# Editing an antibody Fv against a DUF1330 protein

The target is a DUF1330 domain-containing protein from Alphaproteobacteria: MPKGYIIGHLNIQNMEAFRVGYASKVGDLVSEVGGKFLVRGGNVAYREGDKADLDVVAEFPDIGTAEAFLASDSYKAIEPARKENTTGLFKLVEGV

The starting Fv, with heavy (HC) and light (LC) chains each numbered sequentially: VH: EVQLVESGGGLIQPGGSLRLSCVVSGFTISSSIMSWIRQAPGKGLEWVSVIYPSGNTNYADSVKGRFTISRDSSQNTLYLQMNSLRAEDTAVYYCARRLDGTVAWGQGTLVTVSS VL: DIQMTQSPSPLSASVGDRVTITCQASQDIFILLNWYQQKPGKAPKLLIHDATTLQAGVPSRFSGSGSGTDFTFTISSLQPEDIATYYCQQRFSNPKTFGGGTKVEIK

Backbone model:
Amino acid sequence: MPKGYIIGHLNIQNMEAFRVGYASKVGDLVSEVGGKFLVRGGNVAYREGDKADLDVVAEFPDIGTAEAFLASDSYKAIEPARKENTTGLFKLVEGV
Amino acid sequence: EVQLVESGGGLIQPGGSLRLSCVVSGFTISSSIMSWIRQAPGKGLEWVSVIYPSGNTNYADSVKGRFTISRDSSQNTLYLQMNSLRAEDTAVYYCARRLDGTVAWGQGTLVTVSS
Amino acid sequence: DIQMTQSPSPLSASVGDRVTITCQASQDIFILLNWYQQKPGKAPKLLIHDATTLQAGVPSRFSGSGSGTDFTFTISSLQPEDIATYYCQQRFSNPKTFGGGTKVEIK
């Protein structure tokens, strides 16, 4: 089964609000559905293009699991803290 | 108020089995992330296992295949079934509740694996 | 598995001293690091979660900082009741590994 990936390149406008409302909570929600973070604020060793404050890659068992996660009540409860306090790219991508 | 109370520890021979219990109050166990953590005498803390609200579980490699975490929502109780016990499993076993970034601990129950 | 390296261990200091404990992760764990205090014969107590957030009821002399791989826990003015072993724990990925602990003693 191809994996599902949430890929984010975020600039953080309000670190405390993002941190308390989203970043501290999302990891457990991802783990609960069998996902894991492969990248979560890692050191950038090489960059072309615009800088981001936070880079994330979360891997899920398949894209359907990732879609259900993003639509879940649990995720929807924390989603505003991400949307309201960050800008940048956030997408769900199917792997090979 | 959140309370976690472990029980079921004791002295057991290598190869034996024990089931630990953790009775919780002040929250619904099925809505919480529940963990077992252990500490060998005079040593540091070691993460053992977790059960998520969904029922999904995960284990440290040192116990995988031998230990099983479970819960009974009707009794608000977390369990750890420990099989094929070894001397290195000797420890105080704590249950813990995780909510967001915070953690609440029980007082622990001692398991001693010795001839 | 993510290894957590804690230093120093042990640590002796005088009452009133500033105490600093560091924790280094073998990979980037963002801010997902907790600090616990454990007194002899007692269960660990959460002091700081997510690197910097002080648990309710914890004295303000305790603080944490860091992100990525390097984290610092500070007691600004050591008190006699702060004699304990302090542990860091990453909660980035399973298994949620702990540092080896830092025993703080009054000299």

All structures and binding effects here are predicted by computation, not measured at the bench.

## Candidate 1

HC p.Ile33Lys + HC p.Asp100Glu is predicted to render the Fv a less potent binder than the starting design. HC Lys33 adds a salt bridge to target Asp28, but HC Glu100 only grazes target Lys25, where the aspartate packed, and LC Asp28 leaves target Gly42. The new charge pair apparently cannot offset the lost packing.

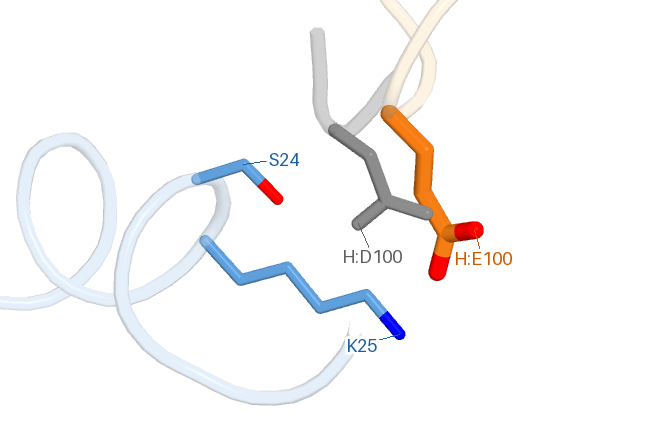
HC p.Asp100Glu near target Ser24 and Lys25, with the old side chain gray, the new one orange and target residues blue. Only one of the repeated predictions is pictured each time, with dashes for its possible hydrogen bonds; the description keeps to bonds found in a majority of the models.

## Candidate 2

The HC p.Pro53Arg + HC p.Asp100Trp variant is predicted to bind more avidly than the start, and becomes the working design. HC Arg53 keeps proline's contact with target Glu32 and adds a salt bridge. HC Trp100 spreads over target Lys25, Asp28 and Leu29, where aspartate reached only the lysine. Complementary charge and a broad ring against the helix may both help, despite two lost backbone hydrogen bonds elsewhere.

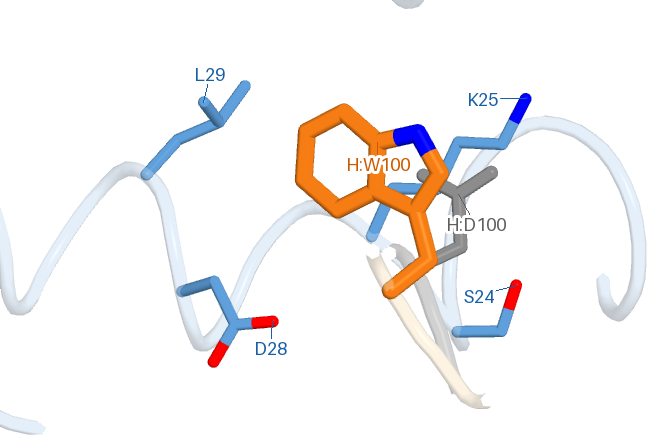
HC p.Asp100Trp with target Lys25, Asp28 and Leu29.

## Candidate 3

HC p.Trp100Glu + LC p.Ile31Val weakens predicted binding and is dropped. HC Glu100 holds none of tryptophan's contacts, while LC Val31 rests on target Arg19 as isoleucine did. HC Ser54 also stops packing against target Glu32. The losses lie on the heavy chain, though neither edit is tested alone.

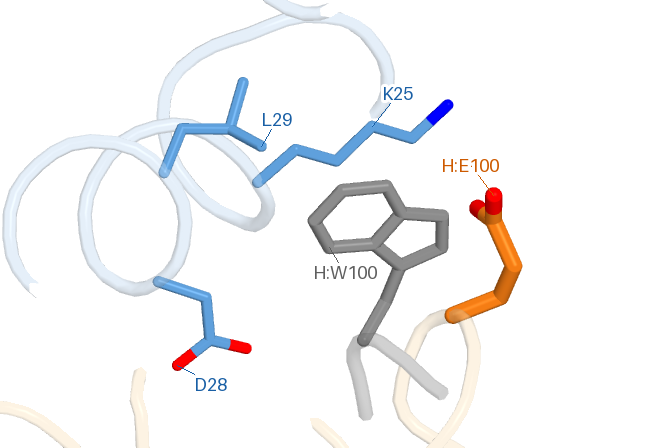
HC p.Trp100Glu with target Lys25, Asp28 and Leu29.

## Candidate 4

The HC p.Arg53Glu + LC p.Leu32Thr variant is expected to bind far less tightly than the working design, which stays. Previously, HC Arg53 paired with target Glu32 and LC Leu32 touched target Ser24. Repulsion between two glutamates is plausible, but the new complex cannot be modelled reliably, so that remains conjecture.

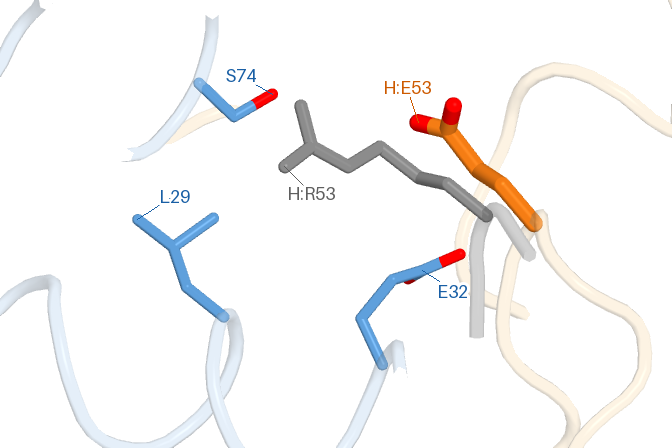
HC p.Arg53Glu with target Leu29, Glu32 and Ser74.

## Candidate 5

HC p.Ser54Thr + LC p.Phe30Leu is computed to be affinity-enhancing, and both edits carry forward. HC Thr54 preserves serine's packing on target Glu32 and its hydrogen bond to that backbone. LC Leu30 merely brushes target Ala23 and Arg40, whereas phenylalanine lay against target Arg19 and Ala23. These contacts do not explain the gain.

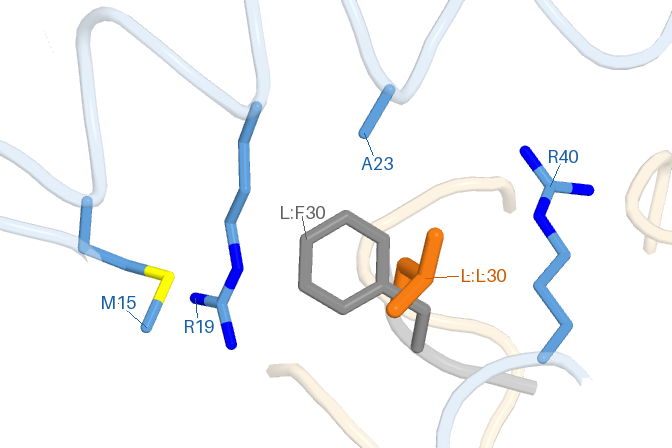
LC p.Phe30Leu with target Met15, Arg19, Ala23 and Arg40.

## Candidate 6

HC p.Ile33Tyr + LC p.Thr53Ile makes the Fv a more potent binder in the prediction, and is kept. HC Tyr33 retains isoleucine's contact with target Asp28 and reaches on to target Glu32, adding packing and a hydrogen bond. LC position 53 has no stable contact before or after, although its contribution cannot be separated out.

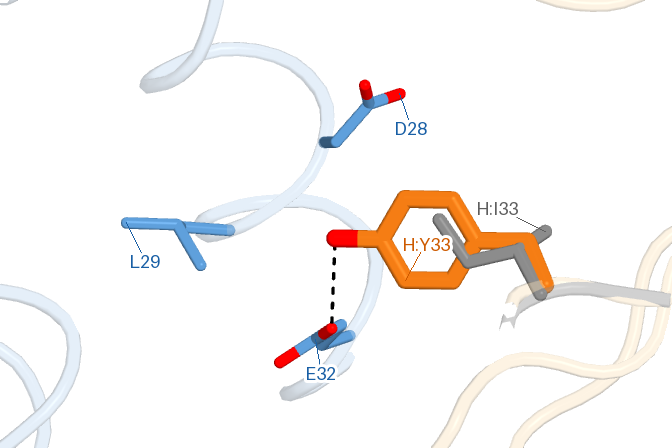
HC p.Ile33Tyr with target Asp28, Leu29 and Glu32.

## Candidate 7

The LC p.Ile31Gly + LC p.Leu32Val variant is predicted to bind more avidly and becomes the working design. LC Gly31 largely releases target Arg19, while LC Val32 stays on target Ser24. Elsewhere, LC Leu30 meets target Leu54, LC Ile53 meets target Val20, and HC Tyr52 hydrogen-bonds to target Asp28, which loses its salt bridge with LC Arg91. Smaller side chains may let the Fv settle differently.

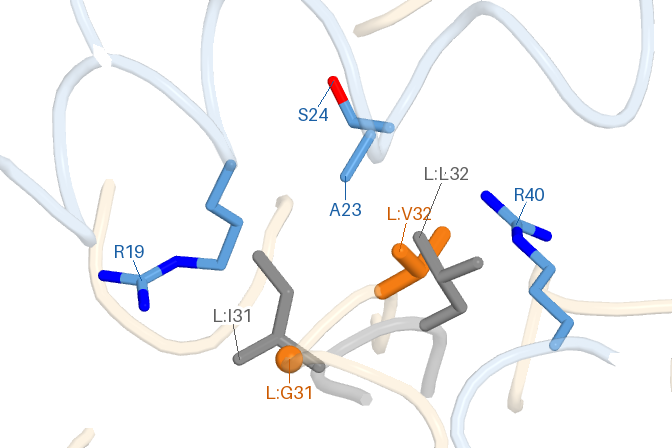
LC p.Ile31Gly + LC p.Leu32Val with target Arg19, Ala23, Ser24 and Arg40.

## Candidate 8

HC p.Tyr52Pro + HC p.Arg98Gly greatly weakens modelled binding and is discarded. Target Asp28 loses both the tyrosine's hydrogen bond and the arginine's salt bridge. HC Pro52 touches only target Glu32, HC Gly98 holds nothing, and HC Tyr33 disengages too. New contacts from HC Leu99 and Trp100 seem a poor substitute for this polar network.

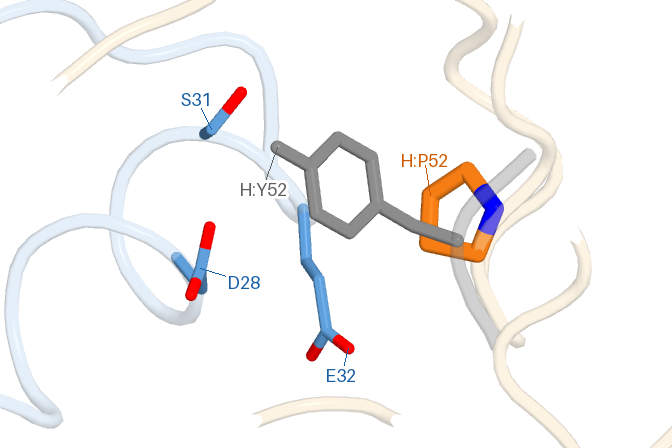
HC p.Tyr52Pro with target Asp28, Ser31 and Glu32.

## Candidate 9

With HC p.Tyr33Asn + LC p.Thr52Arg, the Fv is expected to bind less tightly, so the working design stands. The short HC Asn33 scarcely reaches target Asp28 and Glu32, which tyrosine covered, and HC Tyr52 loses its hydrogen bond. LC Arg52 gains a salt bridge to target Glu16 but brings positive charge near target Arg19, which threonine only skimmed. Either edit could be costly.

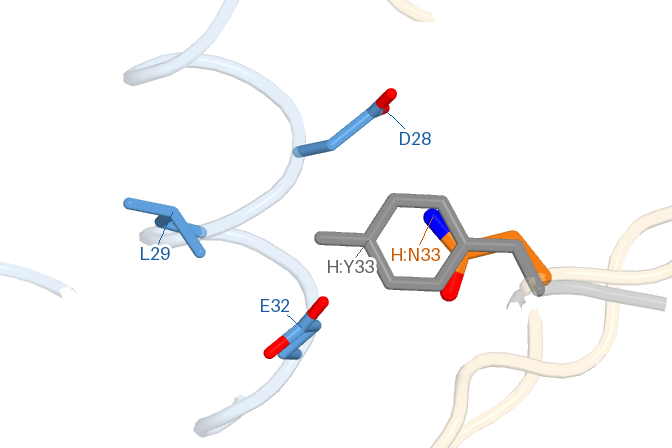
HC p.Tyr33Asn with target Asp28, Leu29 and Glu32.

## Candidate 10

LC p.Asp50Gln + LC p.Phe92Tyr is a predicted affinity-reducing change and is set aside. LC Gln50 packs against target Val20 and hydrogen-bonds to target Ser24, where aspartate made only glancing contact. LC Tyr92 adds hydrogen bonds to target Arg40. However, LC Ile53 leaves target Val20 and LC Arg91 loses its bond to the target Ser24 backbone. The new contacts may partly just displace old ones.

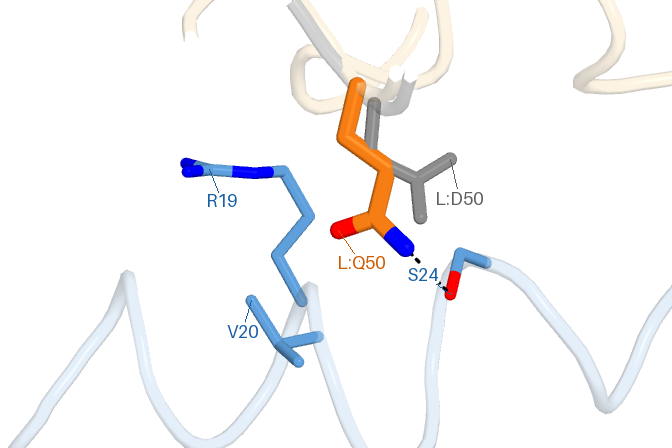
LC p.Asp50Gln with target Arg19, Val20 and Ser24.

## Candidate 11

HC p.Tyr33Phe + LC p.Leu30Phe leaves predicted binding potency about the same and is not adopted. Lacking the hydroxyl, HC Phe33 keeps target Asp28 but loses target Glu32. LC Phe30 stays on target Leu54 and trades target Ala23 and Arg40 for Ile12, Met15 and Gly41. Hydrophobic packing may balance the lost hydrogen bond, or both may matter little.

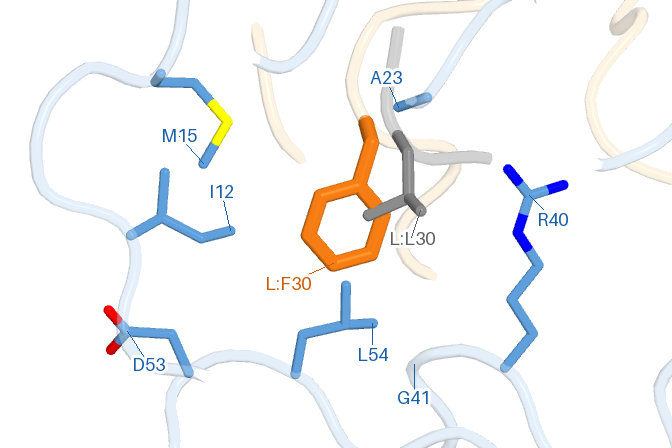
LC p.Leu30Phe with target Ile12, Met15, Gly41, Leu54 and nearby residues.

## Candidate 12

The LC p.Arg91Tyr + LC p.Ser93Leu variant is expected to bind more avidly than the working design, and replaces it. LC Tyr91 packs against target Ser24 instead of hydrogen-bonding to its backbone. LC Leu93 reaches target Phe37 and Arg40, where serine had no lasting contact. LC Leu30 gains target Met15 and LC Val32 gains target Ala23, though LC Ile53 slips off target Val20. Broader nonpolar packing is a plausible reason.

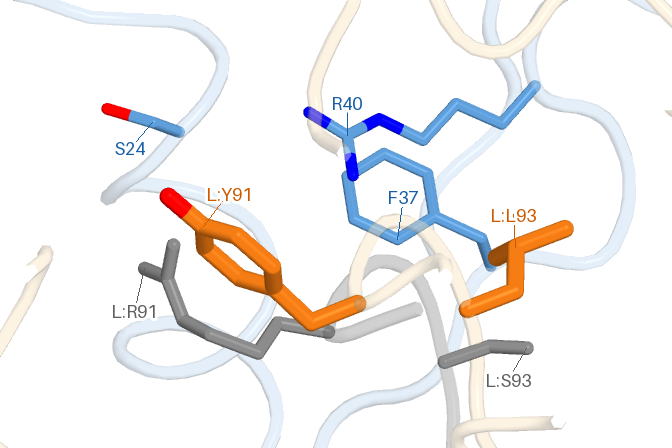
LC p.Arg91Tyr + LC p.Ser93Leu with target Ser24, Phe37 and Arg40.

## Candidate 13

HC p.Arg98Lys + HC p.Trp100Asp has essentially no effect on computed binding, and the working design stays. HC Lys98 preserves the salt bridge to target Asp28, suggesting either cation serves. HC Asp100 gives up tryptophan's packing on target Lys25 and Leu29, while HC Arg53 gains a backbone hydrogen bond to target Glu32. The tryptophan therefore looks dispensable in this setting.

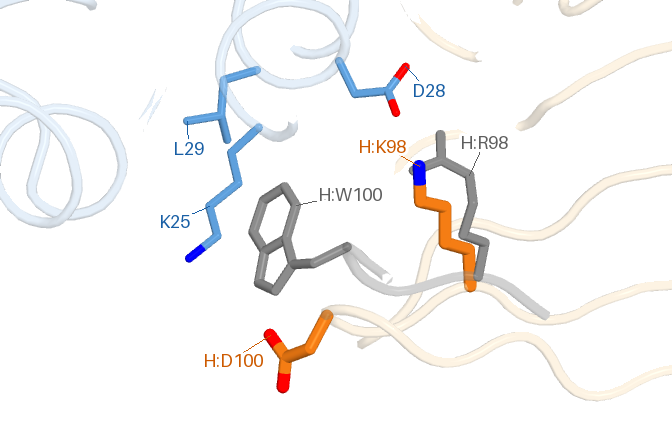
HC p.Arg98Lys + HC p.Trp100Asp with target Lys25, Asp28 and Leu29.

## Candidate 14

The HC p.Tyr33Arg + LC p.Leu30Val variant is modelled to bind about as tightly as the working design and is not kept. HC Arg33 replaces tyrosine's hydrogen bond with salt bridges to target Asp28 and Glu32, but HC Tyr52 and LC Lys96 lose their bonds to that aspartate, so it may simply be changing partners. LC Val30 keeps target Leu54 and swaps target Met15 for Phe18.

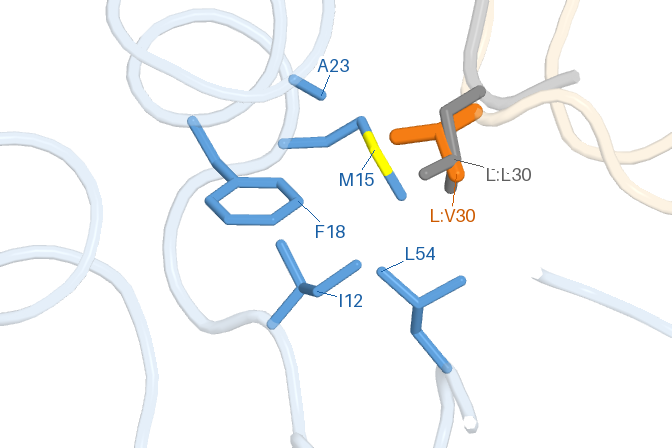
LC p.Leu30Val with target Met15, Phe18, Leu54 and nearby residues.

## Candidate 15

HC p.Tyr52Ile + LC p.Leu30Gly is predicted to be strongly affinity-reducing and is rejected. HC Ile52 still touches target Ser31 and Glu32 but loses target Asp28 altogether. LC Gly30 has no side chain to lay against target Met15 and Leu54. HC Arg53, HC Asn56 and LC Leu93 also shed contacts, suggesting that both chains loosen.

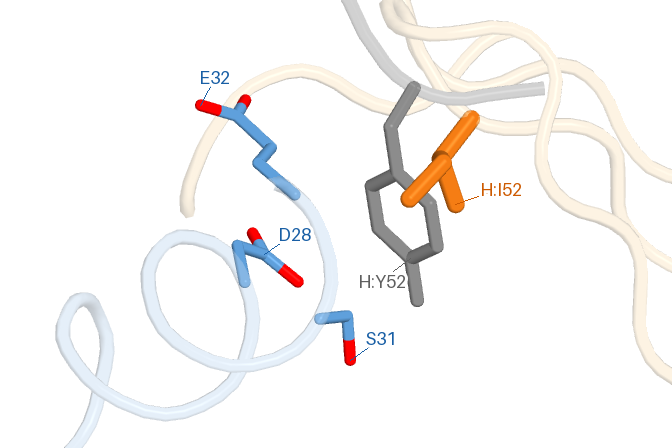
HC p.Tyr52Ile with target Asp28, Ser31 and Glu32.

## Candidate 16

LC p.Ile53Thr + LC p.Lys96Leu is expected to render the Fv neither more nor less potent at binding, and is left out. LC Thr53 gives up only a faint touch on target Val20. LC Leu96 loses lysine's salt bridge to target Asp28, and HC Tyr52 lets go of that residue too. The contacts do not explain why this costs so little.

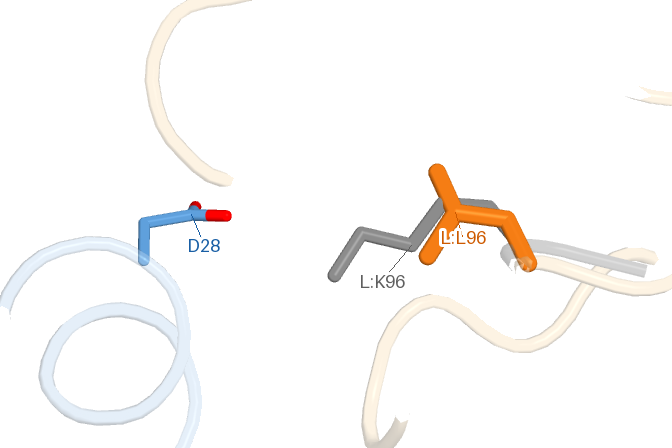
LC p.Lys96Leu with target Asp28.

## Candidate 17

The LC p.Asp50His + LC p.Ile53Pro variant is predicted to bind about as well as the working design, which is retained. LC His50 exchanges a backbone hydrogen bond to target Arg19 for packing on target Arg19 and Val20 and a hydrogen bond to target Ser24. LC Pro53 loses isoleucine's marginal contact, and LC Tyr91 leaves target Ser24. Gains and losses appear to cancel.

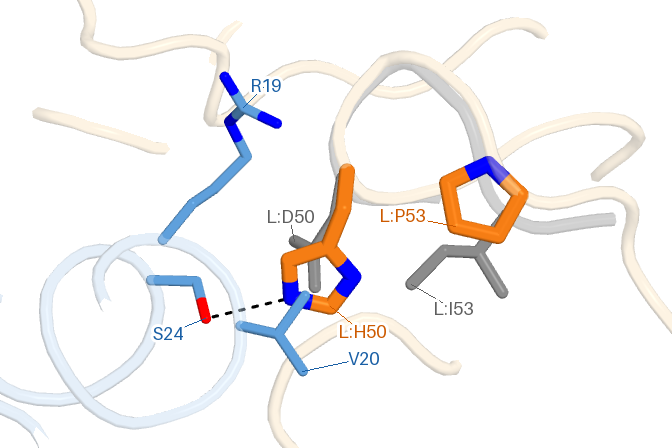
LC p.Asp50His + LC p.Ile53Pro with target Arg19, Val20 and Ser24.

## What this target wants

The best design is candidate 12, which also carries the edits of candidates 2, 5, 6 and 7. It is predicted to bind far better than the start, through a confidently modelled interface: VH: EVQLVESGGGLIQPGGSLRLSCVVSGFTISSSYMSWIRQAPGKGLEWVSVIYRTGNTNYADSVKGRFTISRDSSQNTLYLQMNSLRAEDTAVYYCARRLWGTVAWGQGTLVTVSS VL: DIQMTQSPSPLSASVGDRVTITCQASQDILGVLNWYQQKPGKAPKLLIHDATILQAGVPSRFSGSGSGTDFTFTISSLQPEDIATYYCQQYFLNPKTFGGGTKVEIK

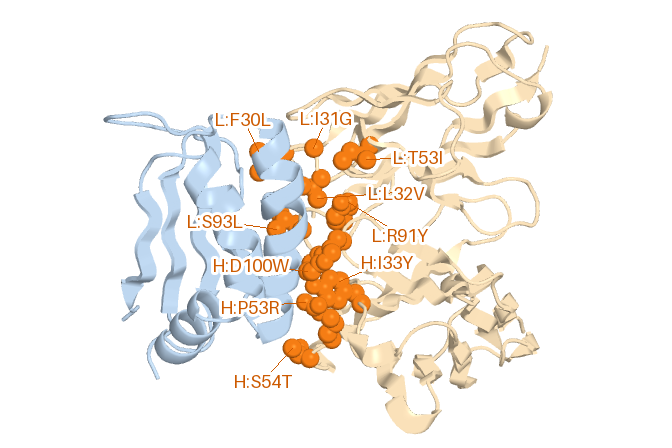
The final complex, with the target pale blue, the binder pale orange and side chains that differ from the start as orange spheres.

The predictions favor hydrogen-bond donors and positive charges around target Asp28 and Glu32, supplied by HC Tyr33, Tyr52, Arg53, Thr54, Asn56 and Arg98. In paired edits, phenylalanine or arginine is tolerated at HC 33, and lysine at HC 98. HC Trp100 and LC Lys96 make contacts but appear replaceable in some settings.

On the light chain, the predictions mostly favor packing: a hydrophobic side chain at LC 30 against target Met15 and Leu54, compact residues at LC 31 and 32, LC Tyr91 on target Ser24, and LC Phe92 and Leu93 over the target's Phe37 and Arg40 patch.

The largest predicted losses accompany replacing HC Tyr52, cutting HC 98 or LC 30 back to glycine, or pairing an acid at HC 53 with threonine at LC 32. These are best avoided, though no edit is tested alone. Extra salt bridges and hydrogen bonds do not reliably improve predicted binding, especially when they displace existing contacts.